The target was an anti-sigma factor antagonist from Bacteroidota.

Target sequence: MNITESKAGEINIVSIEGRLDTTNYGELEHHLSSLTDNDEVQILLDLSQLEYISSSGLRILLMFLKKIKAAEGRFMLCSMSNDIKEIFEISGFINIFEIFDDQEAALK

Starting antibody Fv, numbered sequentially along each chain: VH: EVQLVESGGGLVQPGGSLRLSCAASGFTSDDYAMHWVRQAPGKGLEWVASIISSVGLISYADSVKGRFTISADTSKNTAYLQMNSLRAEDTAVYYCAREYDDSEDPVEGLHIPYWGQGTLVTVSS VL: DIQMTQSPSSLSASVGDRVTITCRASQSISDEELAWYQQKPGKAPKLLIYSASSLQSGVPSRFSGSRSGTDFTLTISSLQPEDFATYYCQQNYAGITLTFGQGTKVELK

All structures and binding outcomes described here came from computation, and none was measured.

The first variant carried heavy-chain E104D in CDR-H3, where the glutamate only grazed target E29 and M63. Following the swap, the complex showed essentially unchanged predicted binding. The aspartate made the same marginal contacts. Keeping the charge while shortening the side chain probably mattered little at so peripheral a position, and the starting Fv remained the working design.

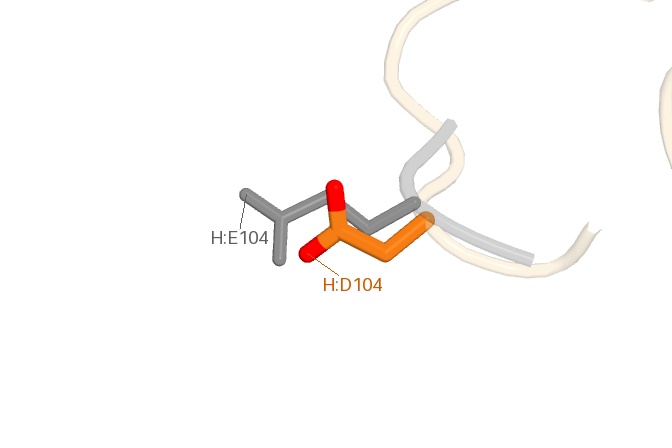
Heavy-chain E104D, with the old side chain in gray and the new one in orange; target residues, blue in these close-ups, are too distant to be drawn here. In every panel, a dashed line is a polar contact in that particular model; only those that persist from model to model count as bonds in the text.

Heavy-chain G109A added a methyl group to a CDR-H3 glycine that lay at the edge of contact with target R59. The swap was predicted to be neutral for binding relative to the working design. The alanine did rest against R59, so there was room for it, but the added surface was apparently too small to matter. Glycine was retained.

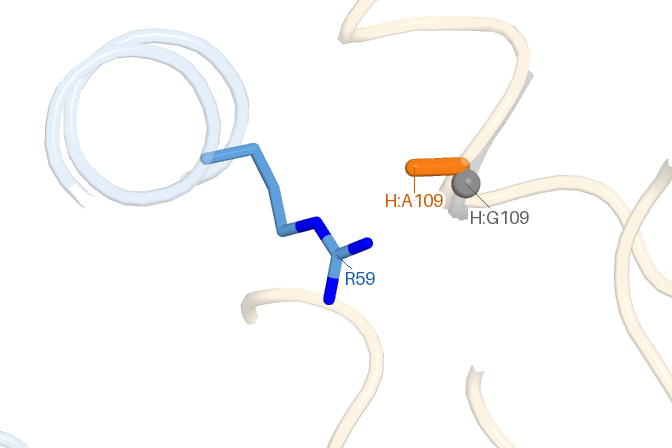
Heavy-chain G109A beside target R59.

Light-chain I96Q put an amide in place of a CDR-L3 isoleucine that sat against target S91. The resulting complex was predicted to bind less tightly than the working design. The glutamine only brushed target S91 and F93. Elsewhere, heavy-chain D105 lost its hydrogen bond to target Y25, and heavy-chain V107 lost its packing against the same ring. A flexible polar side chain may have filled this space less well than a branched hydrophobic one, although the link to the CDR-H3 changes was unclear. The swap was dropped.

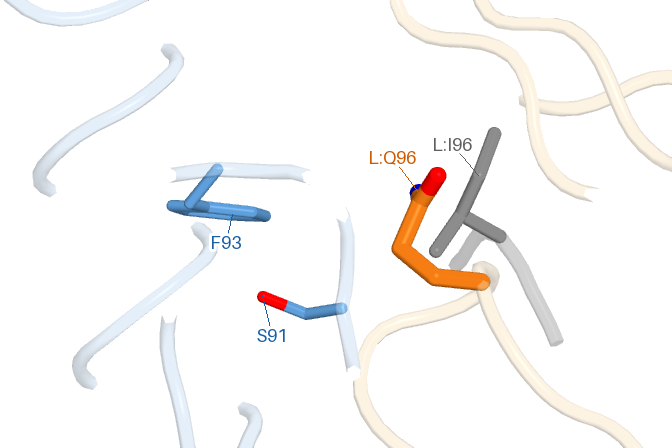
Heavy-chain and target surroundings aside, light-chain I96Q is shown with target S91 and F93.

Light-chain Y93W enlarged a CDR-L3 aromatic residue that contacted target L58 and S91. In the model, the swap seemed to leave complex formation unaffected. The tryptophan kept both contacts and extended to target S54, S55 and I87. The position evidently had space for a larger side chain, but broader aromatic contact alone brought no advantage, and the tyrosine stayed.

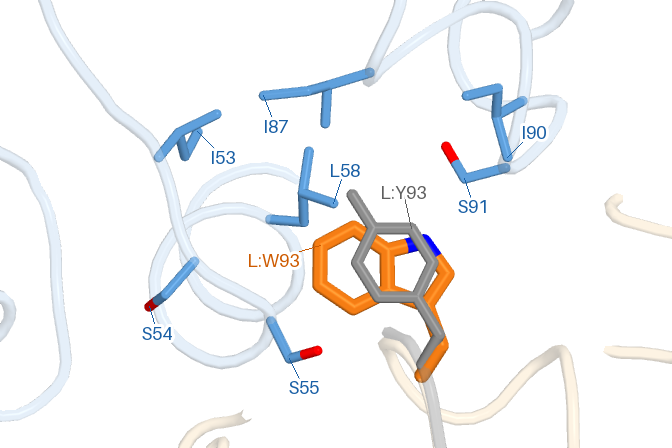
Light-chain Y93W among target I53, S54, S55, L58, I87, I90 and S91.

Heavy-chain L110H replaced a CDR-H3 leucine that lay against target S55 and R59. The predicted verdict was neutral. The histidine gave up S55 but stayed against R59 and hydrogen-bonded to it. The backbone of heavy-chain D31 also bonded to R59, while heavy-chain E108 gained a hydrogen bond and packing with target Y25. These polar gains may have been offset by the loss of leucine packing and the cost of removing water from polar groups. The working design was unchanged.

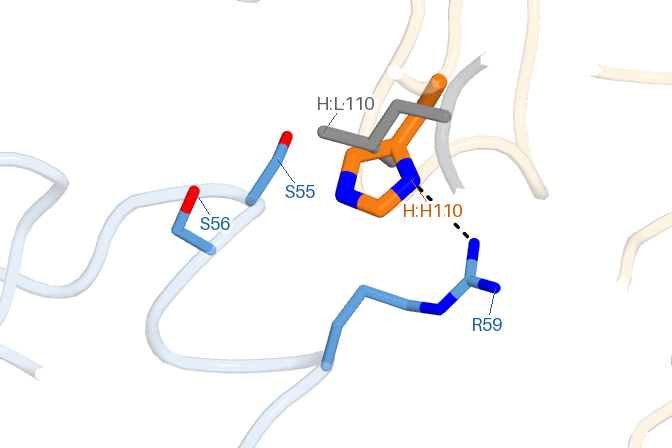
Heavy-chain L110H with target S55, S56 and R59.

Heavy-chain L57E introduced a negative charge in CDR-H2, where the leucine was seated on target G92, F93 and I96. Following the swap, predicted binding was severely impaired. The glutamate made only glancing contact with target S91, G92 and I96 and no longer reached F93, and heavy-chain V55 came away from target K66. This largely nonpolar patch offered no evident partner for a carboxylate, so the swap probably removed hydrophobic packing while supplying nothing in return. It was discarded.

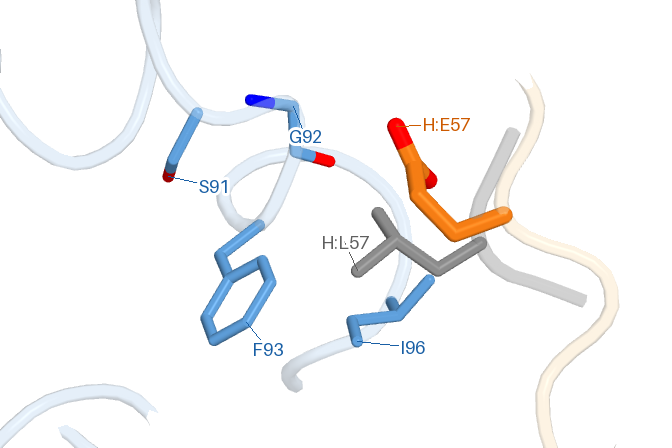
Heavy-chain L57E facing target S91, G92, F93 and I96.

Heavy-chain H111N altered a CDR-H3 residue that had no stable contact with the target. According to the prediction, it was likely neutral for binding. The asparagine did not engage the target either, which probably explained the tolerance. Packing between heavy-chain V55 and target K66 disappeared here too, suggesting that this contact was not the main reason for the L57E result. The histidine was kept.

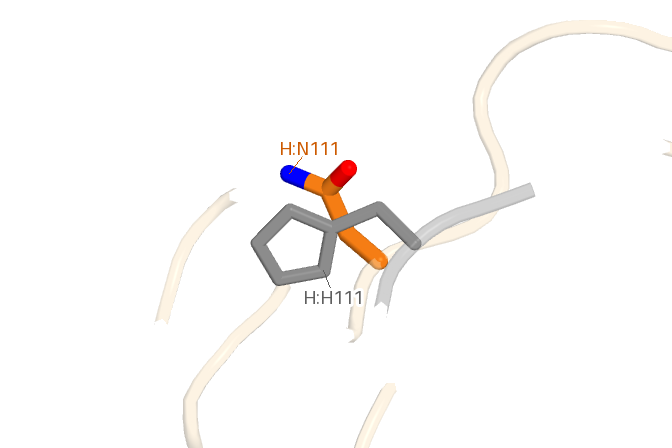
Heavy-chain H111N, with no target residue near enough to be drawn.

Light-chain G95L placed a branched hydrophobic side chain on a CDR-L3 glycine that had only skimmed target R59. The complex with this variant was predicted to bind more tightly than the working design. The leucine settled against target S55, L58, R59 and F93, and its backbone hydrogen-bonded to S55. It most likely filled a space that glycine had left open, covering the nonpolar side chains of L58 and F93 and the aliphatic stem of R59.

Contacts also shifted across the heavy chain. The backbones of heavy-chain D31 and G109 gained hydrogen bonds to target R59, and heavy-chain S59 bonded to the backbone of target I90. Heavy-chain V55 lost target L65 and I96, and heavy-chain L110 lost target R59. Some of the benefit may therefore have come from a reseating of the Fv. The G95L variant became the working design.

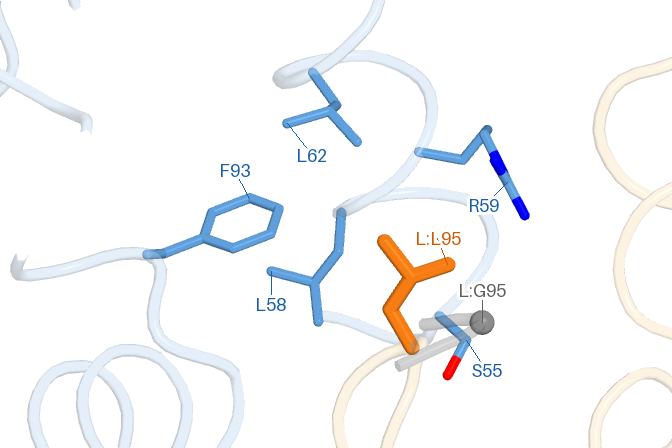
Light-chain G95L with target S55, L58, R59, L62 and F93, the earlier binder being superposed on the variant's pose.

Heavy-chain L57Y was tested on this background, in which the leucine contacted target L62 as well as G92, F93 and I96. Relative to the working design, the swap seemed to disfavor complex formation in the model. The tyrosine still touched target L62, F93 and I96, exchanged G92 for S91, and hydrogen-bonded to the S91 backbone. However, hydrogen bonds were lost between heavy-chain S59 and target I90, light-chain E32 and target T22, and light-chain N92 and target S55. The larger, rigid ring may have been accommodated only by disturbing the fit elsewhere. Together with L57E, this suggested that the patch preferred a compact nonpolar side chain, and leucine was retained.

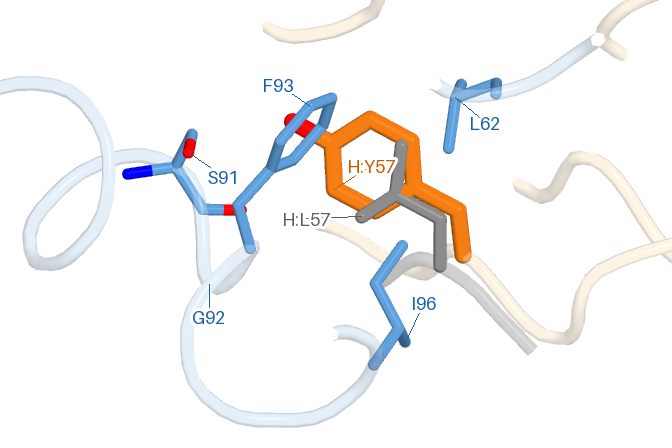
Heavy-chain L57Y with target L62, S91, G92, F93 and I96.

Heavy-chain I52L moved the branch point of a CDR-H2 side chain that rested on target L62. The computed verdict was a loss. The leucine scarcely reached L62. Heavy-chain D31 also stopped packing against target K66, heavy-chain P106 left target Y25, and the heavy-chain G109 backbone lost its bond to target R59. Because the two isomers have similar size and hydrophobicity, shape was the likely cause, with the beta-branched isoleucine perhaps also supporting the neighboring loops. The swap was not adopted.

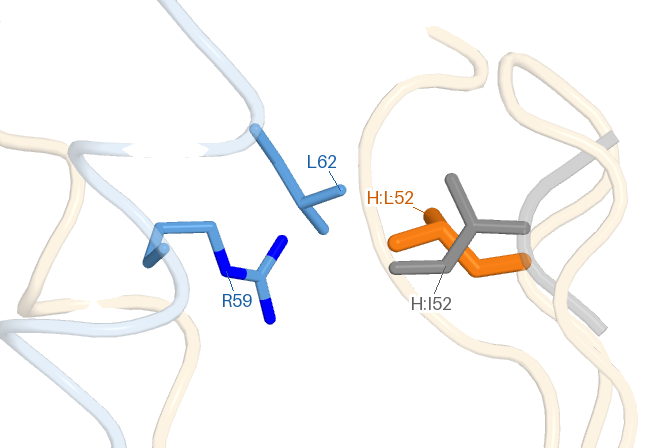
Heavy-chain I52L near target R59 and L62.

Heavy-chain D105N removed the charge from a CDR-H3 aspartate that hydrogen-bonded to target Y25. After this swap, the complex showed about the same predicted binding. The asparagine held no lasting contact with the target. Heavy-chain P106 lost its packing on Y25 and heavy-chain G109 its backbone bond to target R59, while heavy-chain V107 came to lie against R59. The loop appeared able to trade contacts at little cost, which implied that Y25 was not an essential anchor. Aspartate remained in the working design.

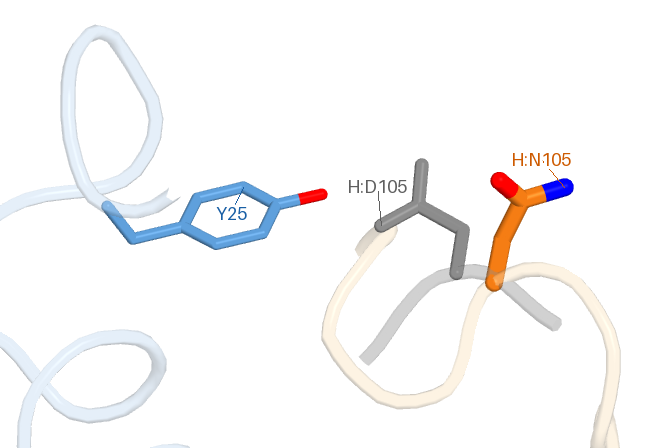
Heavy-chain D105N beside target Y25.

Heavy-chain I58T made a CDR-H2 residue smaller and more polar at a position that only grazed target S91 and G92. The swap was expected to be neutral for binding. The threonine was just as marginally involved, and the loss of the hydrogen bond from light-chain E32 to target T22 carried no apparent penalty. Unlike its neighbor L57, this heavy-chain residue probably buried too little surface for its polarity to matter. The swap was not carried forward.

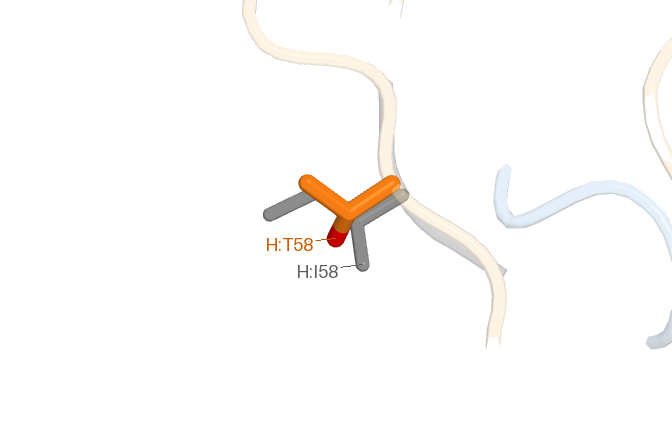
Heavy-chain I58T, with no target residue within drawing range.

Light-chain Y93R introduced a long, positively charged side chain in CDR-L3, where the tyrosine of the working design now lay against target I90. The complex with the Y93R variant was predicted to bind more tightly. The arginine packed against target Y52 and I87 and hydrogen-bonded to the backbone of target I53. Light-chain S30 gained a hydrogen bond to target Y52, and heavy-chain D30 formed a salt bridge with target K66. Light-chain E32 exchanged its bond to the backbone of target S55 for one to the side chain, while the bonds from light-chain N92 to target S55 and from heavy-chain S59 to target I90 were lost.

Arginine probably suited the site because its flexible stem could lie along nonpolar surface while its tip donated a hydrogen bond to the target's loop backbone. Tryptophan had added bulk here without such a bond, although it was tested before G95L and the comparison was therefore indirect. Y93R joined G95L in the working design.

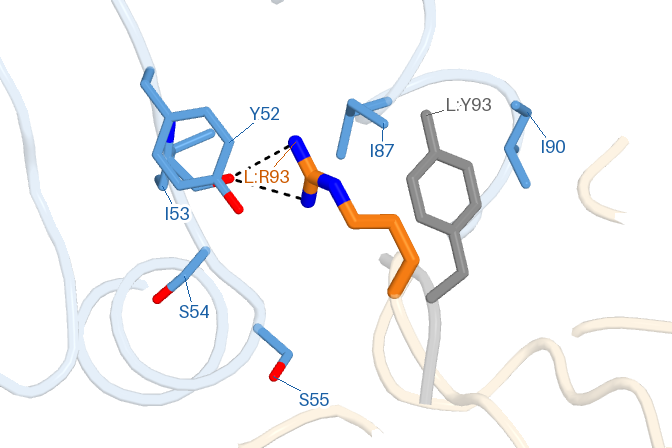
Light-chain Y93R with target Y52, I53, S54, S55, I87 and I90.

Heavy-chain L57Y was then tested in the presence of both light-chain swaps, with the leucine still seated on target L62, G92, F93 and I96. The model again indicated that it disfavored complex formation. The tyrosine made the same contacts as before, including the bond to the backbone of target S91, and heavy-chain P106 gained packing on target I60. The light chain, however, lost the E32 hydrogen bond to target S55, the L95 contact with target L62 and the T97 contact with target I90. Losses at other positions on both backgrounds supported the inference that the ring was too bulky for this fit. Leucine stayed.

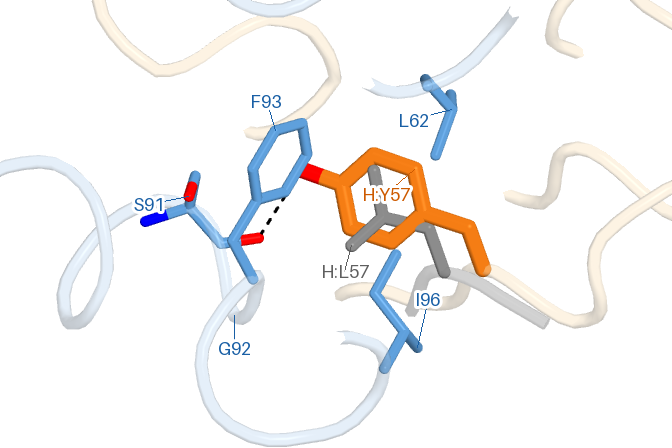
Heavy-chain L57Y on the Y93R-containing background, with target L62, S91, G92, F93 and I96.

Heavy-chain I58L exchanged isomers at the CDR-H2 position that now only brushed target G92. The predicted verdict was neutral. The leucine made slight contact with target S91 and G92, and the rest of the interface held. As with threonine, the tolerance probably reflected a side chain on the rim of the site, in contrast to heavy-chain position 52, where the same exchange had loosened an established contact. Isoleucine was kept.

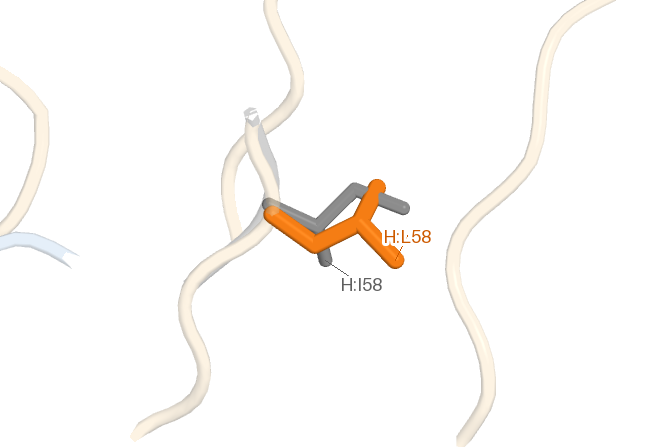
Heavy-chain I58L, with no target residue close enough to appear.

Light-chain S54T added a methyl group to a CDR-L2 serine that made no consistent contact with the target. Following the swap, computed binding was essentially unchanged. The threonine also stayed clear of the target, so this conservative change presumably had little means of affecting the interface. The working design kept its serine.

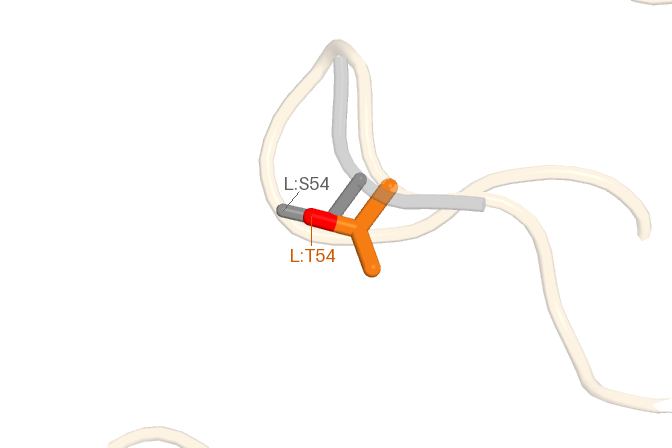
Light-chain S54T, with no target residue near enough to be shown.

Heavy-chain D30T removed the CDR-H1 carboxylate that formed a salt bridge with target K66. The swap was predicted to be neutral for binding relative to the working design. The threonine made no persistent target contact, and no other contacts changed. The bridge may have been dispensable because neighboring heavy-chain D31 also paired with K66. This in turn suggested that it had contributed little to the gain from Y93R. The swap was not adopted.

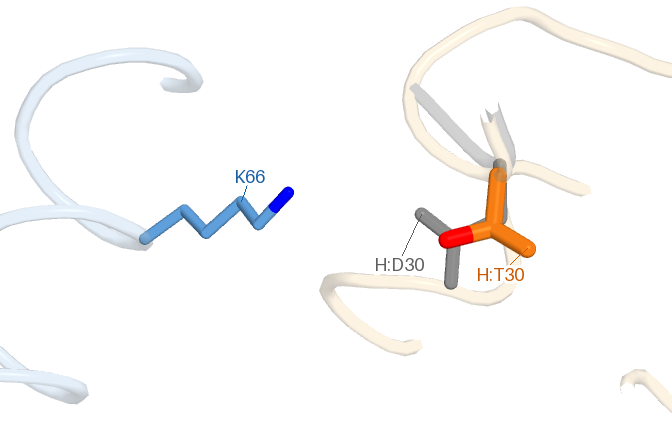
Heavy-chain D30T near target K66.

The best design overall differed from the start only by light-chain G95L and Y93R. Its predicted binding was far better than that of the starting Fv, and its interface was modelled with confidence.

Final sequence: VH: EVQLVESGGGLVQPGGSLRLSCAASGFTSDDYAMHWVRQAPGKGLEWVASIISSVGLISYADSVKGRFTISADTSKNTAYLQMNSLRAEDTAVYYCAREYDDSEDPVEGLHIPYWGQGTLVTVSS VL: DIQMTQSPSSLSASVGDRVTITCRASQSISDEELAWYQQKPGKAPKLLIYSASSLQSGVPSRFSGSRSGTDFTLTISSLQPEDFATYYCQQNRALITLTFGQGTKVELK

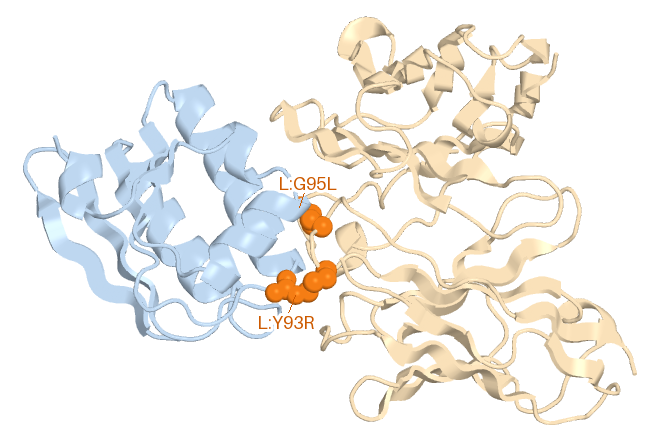
The whole final complex, with the target in pale blue, the binder in pale orange and the side chains that differ from the start as orange spheres.

Taken together, the predictions favored well-fitted aliphatic side chains over the target's helical surface around L58, L62, F93 and I96. Light-chain L95 covered target S55, L58, R59, L62 and F93, heavy-chain L57 covered target L62, G92, F93 and I96, and heavy-chain position 52 preferred isoleucine to leucine. At light-chain position 93, the predictions favored arginine, which both packed against target Y52 and I87 and bonded to the backbone of target I53.

Polar contacts surrounded this core. Heavy-chain E99 and D31 formed salt bridges with target R59 and K66, respectively, light-chain E32 bonded to target T22 and S54 to S56, and light-chain E33 and T97 bonded to the backbones of target S55 and I90. These residues were never varied, so their importance was inferred from the structure alone.

The predictions argued most strongly against an acidic residue at heavy-chain position 57. They also disfavored tyrosine there and, on the starting background, glutamine at light-chain position 96. Swaps at peripheral positions and in CDR-H3 made little difference even when they added contacts. The favored binder filled the nonpolar patch with side chains of matching size and shape and reached the adjacent loop backbone without disturbing that fit.